Fitting a minibinder to a YciI family protein

How do you grip a surface that is partly greasy and partly charged? This site on a YciI family protein from Saccharomonospora is mostly helical, with alanines and leucines lying among arginines and acidic residues. A binder has to cover the nonpolar parts while accommodating the charges beside them.

Target sequence: MYVVLLSYTAPQTEIDYRLPEHTDWLSRQYEHGLLLASGRRPGHEGEVLIARPVSLGKLEATVATDPLVLNDLVHHEIIEFSATRTGPELREVNEAVSH

Starting minibinder: SELRRAARRLLRVFASMDPSDRKAFRRALIALLRYFREVMKLKNDPDGDEEEYEEEKREALELFDEFERLAAIRAERRRREREEEEEEQ

All structures and binding effects here are computed, not measured, and may be mistaken. Each variant is compared with the baseline, the best design so far, and its substitutions are carried forward only where stated. Substitutions are always in the binder, which meets the target through its second and third helices.

Q: Do phenylalanine 25 to methionine and tyrosine 35 to glutamine impair binding? Phe25 rests on target Leu70, and Tyr35 covers target Gly57, Lys58 and Ala61.

A: Yes, predicted binding is greatly impaired. No reliable bound arrangement emerges. Losing both rings may remove too much packing surface, though their effects cannot be separated.

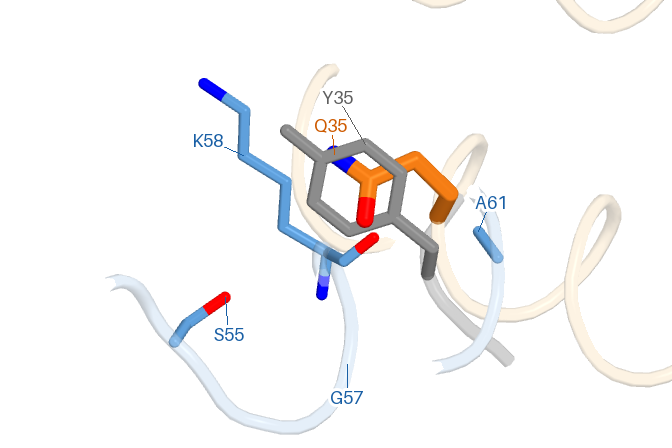
Tyrosine 35 (gray) to glutamine (orange), with target Ser55, Gly57, Lys58 and Ala61 in blue. Here and below, any dashes link polar atoms that lie close in one sampled model; only those that persist from model to model count as bonds in the text.

Q: Before alanine 28 to arginine and tyrosine 35 to tryptophan go on an order sheet, do they hurt binding? Ala28 sits against target Ala64, and Tyr35 against target Gly57, Lys58 and Ala61.

A: Yes, predicted binding suffers badly. The binder cannot be placed with confidence, perhaps because one or both larger side chains crowd the interface.

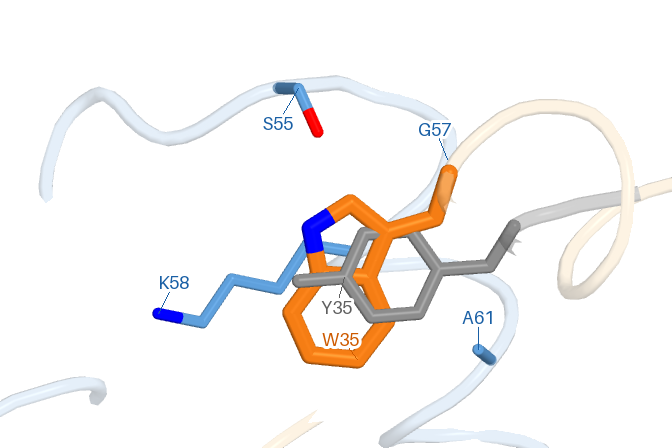
Tyrosine 35 to tryptophan, beside target Ser55, Gly57, Lys58 and Ala61.

Q: Are arginine 27 to leucine and tyrosine 35 to glutamate likely to make the binder stickier? Arg27 forms a salt bridge with target Asp72, while Tyr35 covers the patch around target Lys58.

A: No, it is predicted to be far less sticky. Leu27 finds no lasting partner. Glu35 lies against target Lys58 and hydrogen bonds to its backbone, but binder Leu32 and Glu38 lose their contacts. The new bond apparently cannot repay the losses.

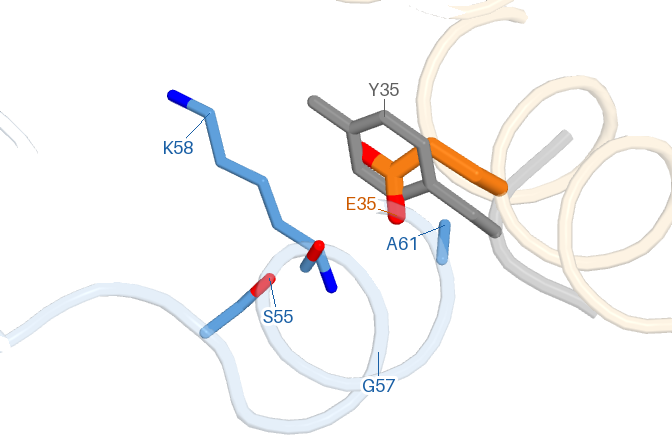
Tyrosine 35 to glutamate, beside target Ser55, Gly57, Lys58 and Ala61.

Q: Is binding increased, decreased or unchanged by arginine 69 to tyrosine? Arg69 sits near another positive charge, target Arg28.

A: About unchanged, by prediction. Tyr69 makes no lasting contact, so any relief from repulsion seems to buy little.

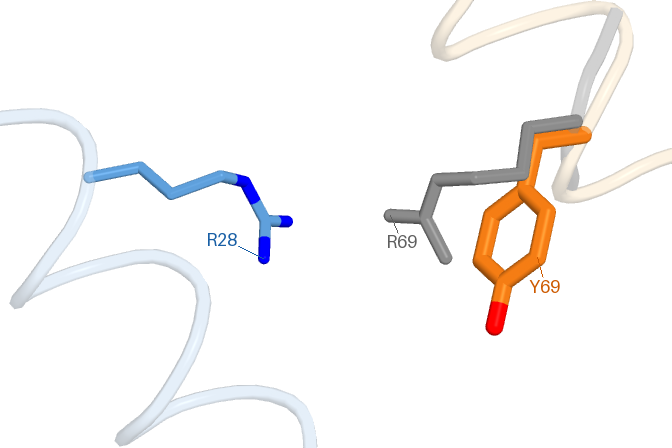
Arginine 69 to tyrosine, with target Arg28.

Q: Does alanine 31 to leucine impair binding? Ala31 only grazes target Glu60, Ala61 and Ala64.

A: Yes, modelled binding is severely impaired. No convincing complex forms, which suggests that leucine's branched shape fits this gap poorly.

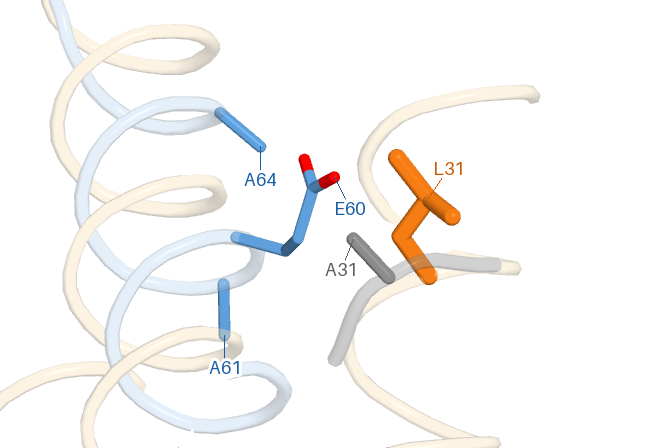
Alanine 31 to leucine, overlaid on the baseline pose, with target Glu60, Ala61 and Ala64.

Q: Would phenylalanine 25 to tyrosine hurt binding? Phe25 leans on target Leu70.

A: Yes, predicted binding suffers greatly. Only a hydroxyl is added, yet the binder has no dependable placement. The contacts do not explain why.

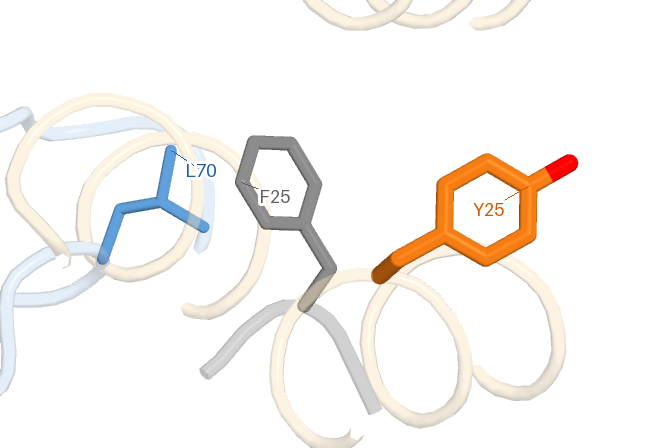
Phenylalanine 25 to tyrosine, overlaid on the baseline pose, with target Leu70.

Q: Are alanine 31 to aspartate and tyrosine 35 to leucine likely to make the binder stickier? Ala31 brushes target Glu60, Ala61 and Ala64, and Tyr35 spans target Gly57, Lys58 and Ala61.

A: No, it is expected to be much less sticky. Asp31 meets target Ala61 but brings negative charge near target Glu60, and Leu35 keeps only target Lys58. Links to target Asp72 and Ser55 also vanish. Repulsion and thinner packing plausibly outweigh new contact with target Arg28.

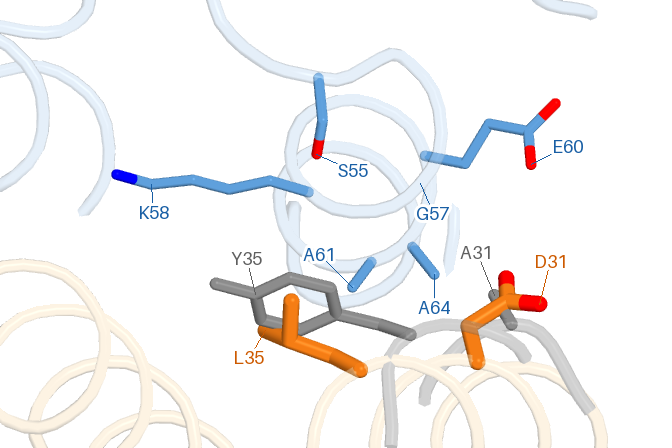
Tyrosine 35 to leucine and alanine 31 to aspartate, with target Lys58, Glu60, Ala61 and neighbors.

Q: How would you classify the effect of phenylalanine 25 to tyrosine plus glutamate 38 to alanine? Phe25 touches target Leu70, and Glu38 hydrogen bonds to target Ser55.

A: Predicted binding is decreased. Tyr25 still reaches target Leu70, but Ala38 cannot make the hydrogen bond. That loss is hard to blame, since the tyrosine alone fares worse.

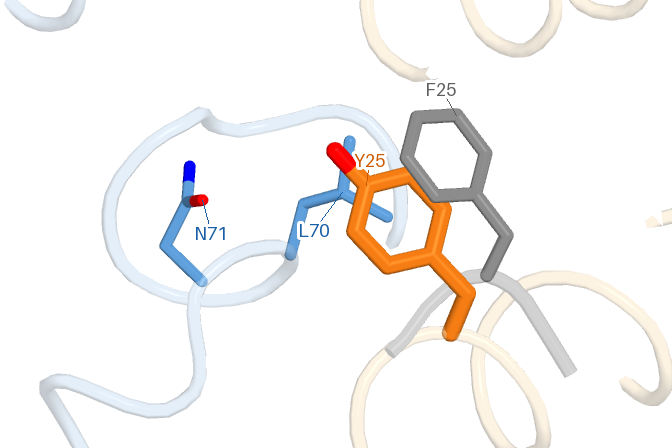
Phenylalanine 25 to tyrosine, with target Leu70 and Asn71.

Q: Do alanine 24 to leucine and arginine 74 to glutamine impair binding? Ala24 grazes target Leu70. Arg74 hydrogen bonds to target Asn71 but sits near target Arg18.

A: No, they improve predicted binding, and both enter the baseline. Leu24 lightly touches target Leu70 and Asn71, and Gln74 brushes target Arg18. Less repulsion, extra nonpolar surface or both could be responsible.

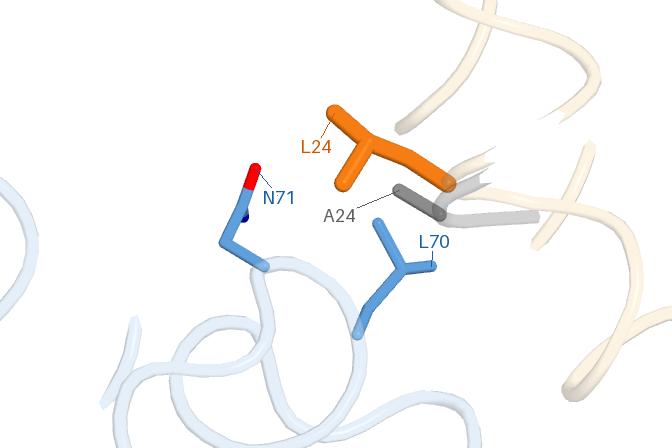
Alanine 24 to leucine, with target Leu70 and Asn71.

Q: Before ordering alanine 28 to isoleucine with glutamate 66 to aspartate, should we expect harm? Ala28 contacts target Ala64. Glu66 forms a salt bridge with target Arg28 and rests on target Thr65.

A: Yes, computed binding suffers badly. Ile28 reaches target Ala64 and Leu70, but Asp66 holds neither former partner, and binder Leu32 leaves target Ala61. Aspartate may be too short, or isoleucine may wedge the helices apart.

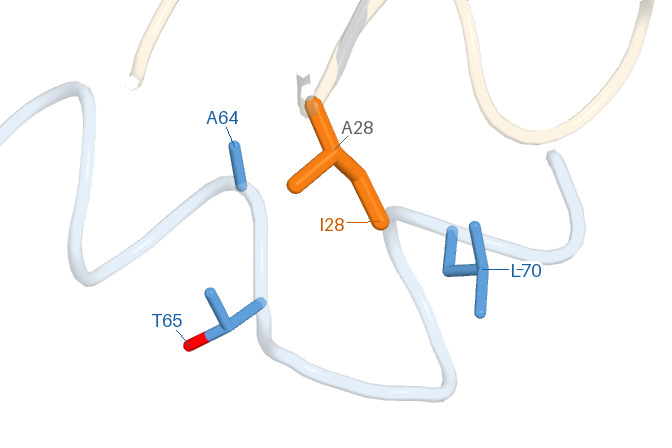
Alanine 28 to isoleucine, with target Ala64, Thr65 and Leu70.

Q: Is alanine 7 to valine likely to make the binder stickier? Ala7, in the first helix, has no persistent target contact.

A: No, predicted binding is essentially unchanged. Val7 makes no lasting contact either, presumably being too far away.

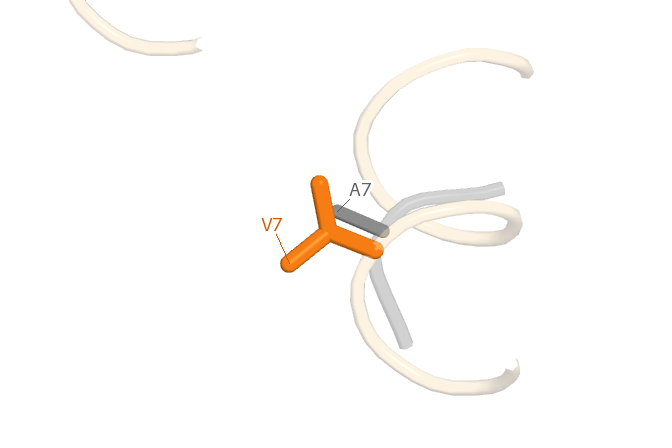
Alanine 7 to valine, with no target residue near enough to draw.

Q: Is binding increased, decreased or unchanged by phenylalanine 25 to tyrosine with glutamate 62 to phenylalanine? Phe25 meets target Leu70, and Glu62 hydrogen bonds to target His32.

A: Increased, by prediction, and both join the baseline. Tyr25 stays on target Leu70, while Phe62 settles against target His32. Binder Glu59 now hydrogen bonds to that histidine, although binder Glu56 and Leu32 lose contacts. Aromatic packing at position 62 is a plausible reason, given tyrosine's poor showing alone on the earlier baseline, but Phe62 is not tested separately.

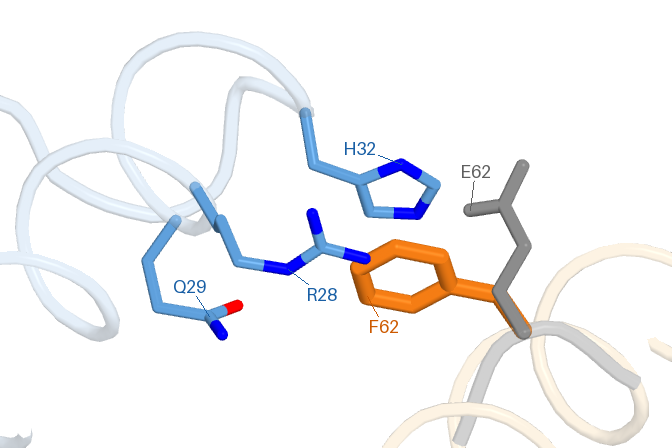
Glutamate 62 to phenylalanine, with target Arg28, Gln29 and His32.

Q: Does glutamate 66 to tyrosine impair binding? Glu66 lies against target Thr65 and Arg28, pairing with the arginine's charge.

A: No, predicted binding is left about intact. Tyr66 contacts target Trp25 and Thr65, and target Lys58 switches its salt bridge from binder Glu59 to Glu56. Ring packing may offset the lost pairing with arginine.

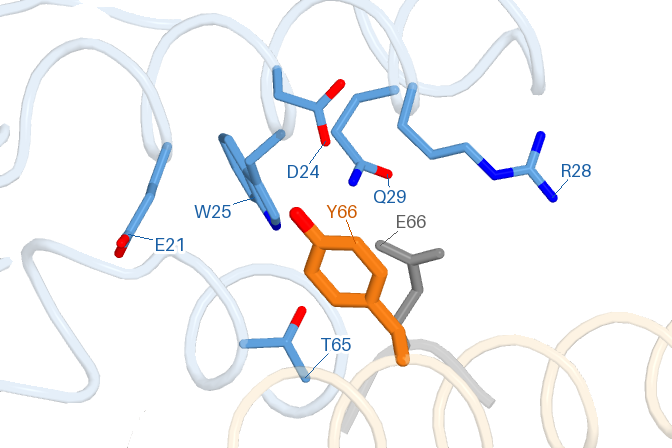
Glutamate 66 to tyrosine, with target Trp25, Arg28, Thr65 and neighbors.

Q: Would glutamate 59 to aspartate hurt binding? Glu59 lies against target His32 and Lys58, making a hydrogen bond and a salt bridge respectively.

A: No, it actually helps predicted binding and enters the baseline. Asp59 keeps both polar links. Binder Glu56 also pairs with target Lys58, and binder Phe62 gains target Gln29 and Leu34. The shorter acid may let its neighbors settle closer.

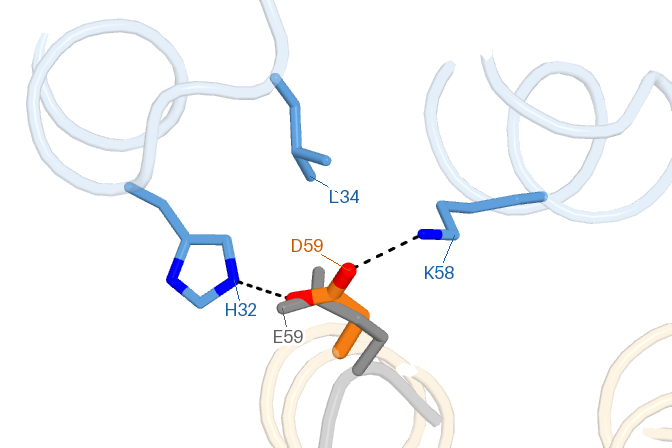
Glutamate 59 to aspartate, with target His32, Leu34 and Lys58.

Q: Are leucine 32 to tyrosine and arginine 69 to lysine likely to make the binder stickier? Leu32 skims target Ala61 and Thr65. Arg69 now forms a salt bridge with target Asp24 and lies along target Arg28.

A: No, it is predicted to be far less sticky. Tyr32 presses on target Ala61 and Thr65, while Lys69 loses the bridge and packing but stays near the positive target Arg28. Uncompensated repulsion or the tyrosine's bulk could be at fault.

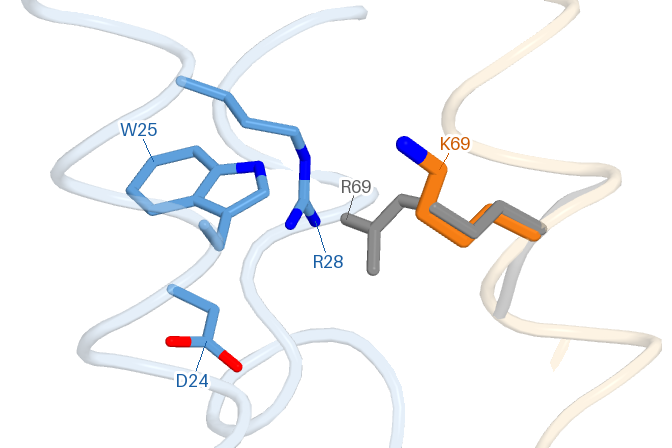
Arginine 69 to lysine, with target Asp24, Trp25 and Arg28.

Q: How would you classify alanine 31 to phenylalanine with glutamate 38 to isoleucine? Ala31 grazes target Glu60, Ala61 and Ala64, and Glu38 hydrogen bonds to target Ser55.

A: Computed binding is roughly unchanged. Phe31 lies firmly against the residues alanine grazes, Ile38 merely brushes target Gly57, and binder Tyr35 slips off that glycine. Gains may cancel losses, and size alone evidently cannot explain leucine's result at position 31.

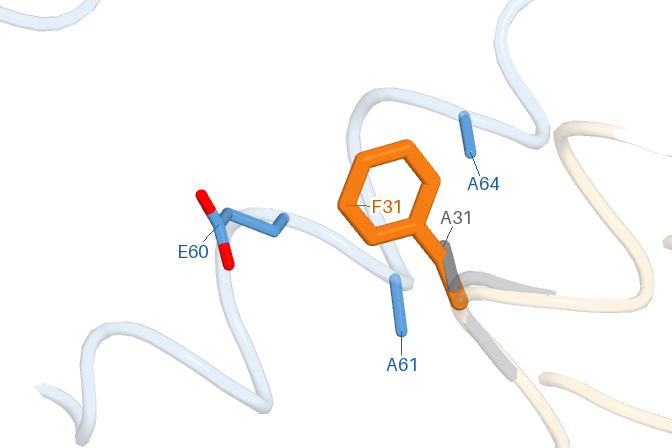
Alanine 31 to phenylalanine, with target Glu60, Ala61 and Ala64.

Q: Does lysine 41 to arginine impair binding? Lys41 has no regular partner on the target.

A: No, modelled binding is essentially intact. Arg41 keeps the charge and also lacks a partner, so the interface probably feels little difference.

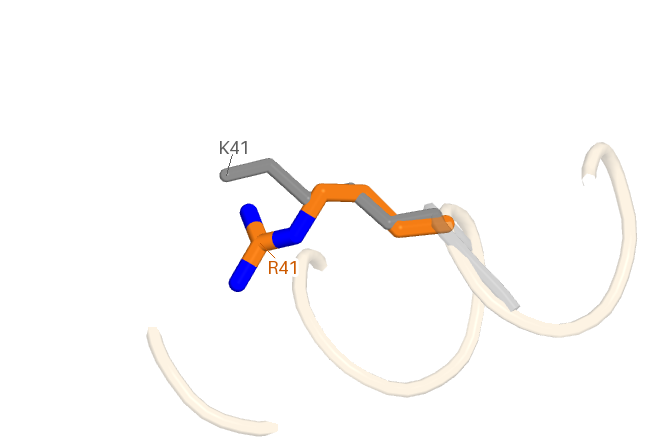
Lysine 41 to arginine, with no target residue near enough to draw.

Q: Before alanine 28 to phenylalanine and glutamate 38 to valine are ordered, do they hurt binding? Ala28 sits on target Ala64, and Glu38 hydrogen bonds to target Ser55.

A: Yes, predicted binding suffers heavily. Phe28 spreads over target Ala64, Thr65 and Leu70, but Val38 holds nothing, and contacts with target Gly57 and Leu34 disappear. The ring may prop the interface open, compounding the lost hydrogen bond.

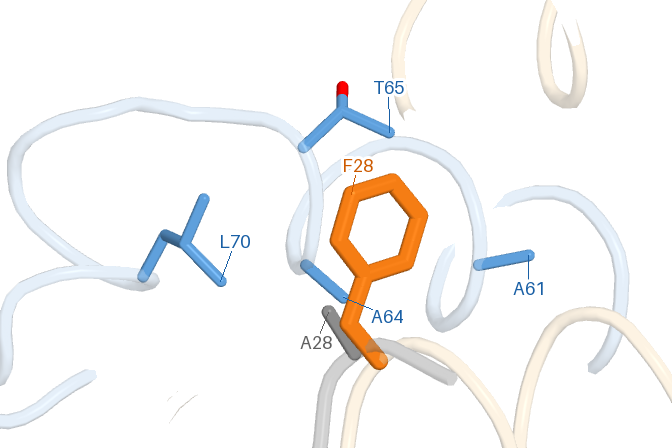
Alanine 28 to phenylalanine, with target Ala61, Ala64, Thr65 and Leu70.

Q: Are glutamate 38 to asparagine and phenylalanine 67 to asparagine likely to make the binder stickier? Glu38 hydrogen bonds to target Ser55, while Phe67 just reaches target Thr65.

A: No, it is expected to be much less sticky. Asn38 loses the bond, and Asn67 stays marginal. Despite new contacts from binder Ala31 and Ile73, Tyr35 leaves target Gly57 and Ala61, and Phe62 leaves target Leu34. Glu38 may anchor its helix, and Phe67 may support the binder's own fold.

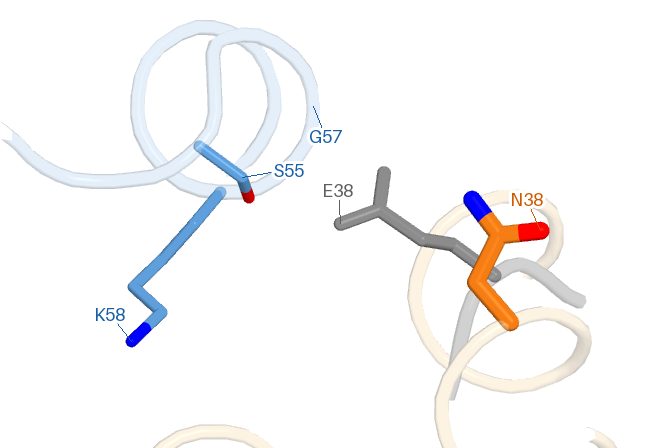
Glutamate 38 to asparagine, with target Ser55, Gly57 and Lys58.

The best design overall carries alanine 24 to leucine, phenylalanine 25 to tyrosine, glutamate 59 to aspartate, glutamate 62 to phenylalanine and arginine 74 to glutamine. It is predicted to bind far better than the start, with a confidently modelled interface.

Final sequence: SELRRAARRLLRVFASMDPSDRKLYRRALIALLRYFREVMKLKNDPDGDEEEYEEEKRDALFLFDEFERLAAIQAERRRREREEEEEEQ

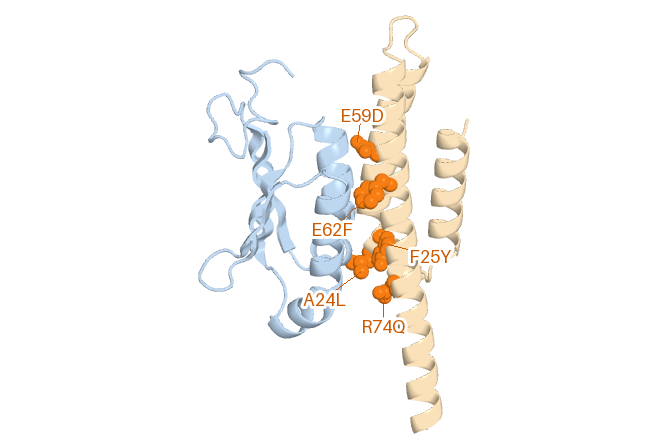
The final complex, with the target pale blue, the binder pale orange and the substituted side chains as orange spheres.

So what does this target want? On the binder's second helix, the predictions favor small Ala28 against target Ala64, the Tyr35 ring across target Gly57, Lys58 and Ala61, and Glu38 hydrogen bonding to target Ser55. Leu24 meets target Asn71, and an aromatic residue at position 25 covers target Leu70, though tyrosine's success there depends on its company.

On the third helix, they favor acidic Glu56 and Asp59 around target Lys58, with Asp59 also bonding to target His32. Nonpolar packing comes from Phe62 around that histidine, Leu63 on target Ala61 and Thr62, and binder Leu70 on target Thr65, Pro67 and Leu70. Glu66 pairs with target Arg28, although tyrosine serves about as well. Arg69 and Arg77 pair with target Asp24 and Glu21 respectively, and neutral Gln74 hydrogen bonds to target Arg18.

The predictions argue against leucine at binder position 31. More tentatively, because the evidence comes from paired substitutions, they also discourage aspartate there, enlarging Ala28, replacing Tyr35, dropping Glu38 without compensation, shortening Glu66, and placing tyrosine at 32, asparagine at 67 or lysine at 69.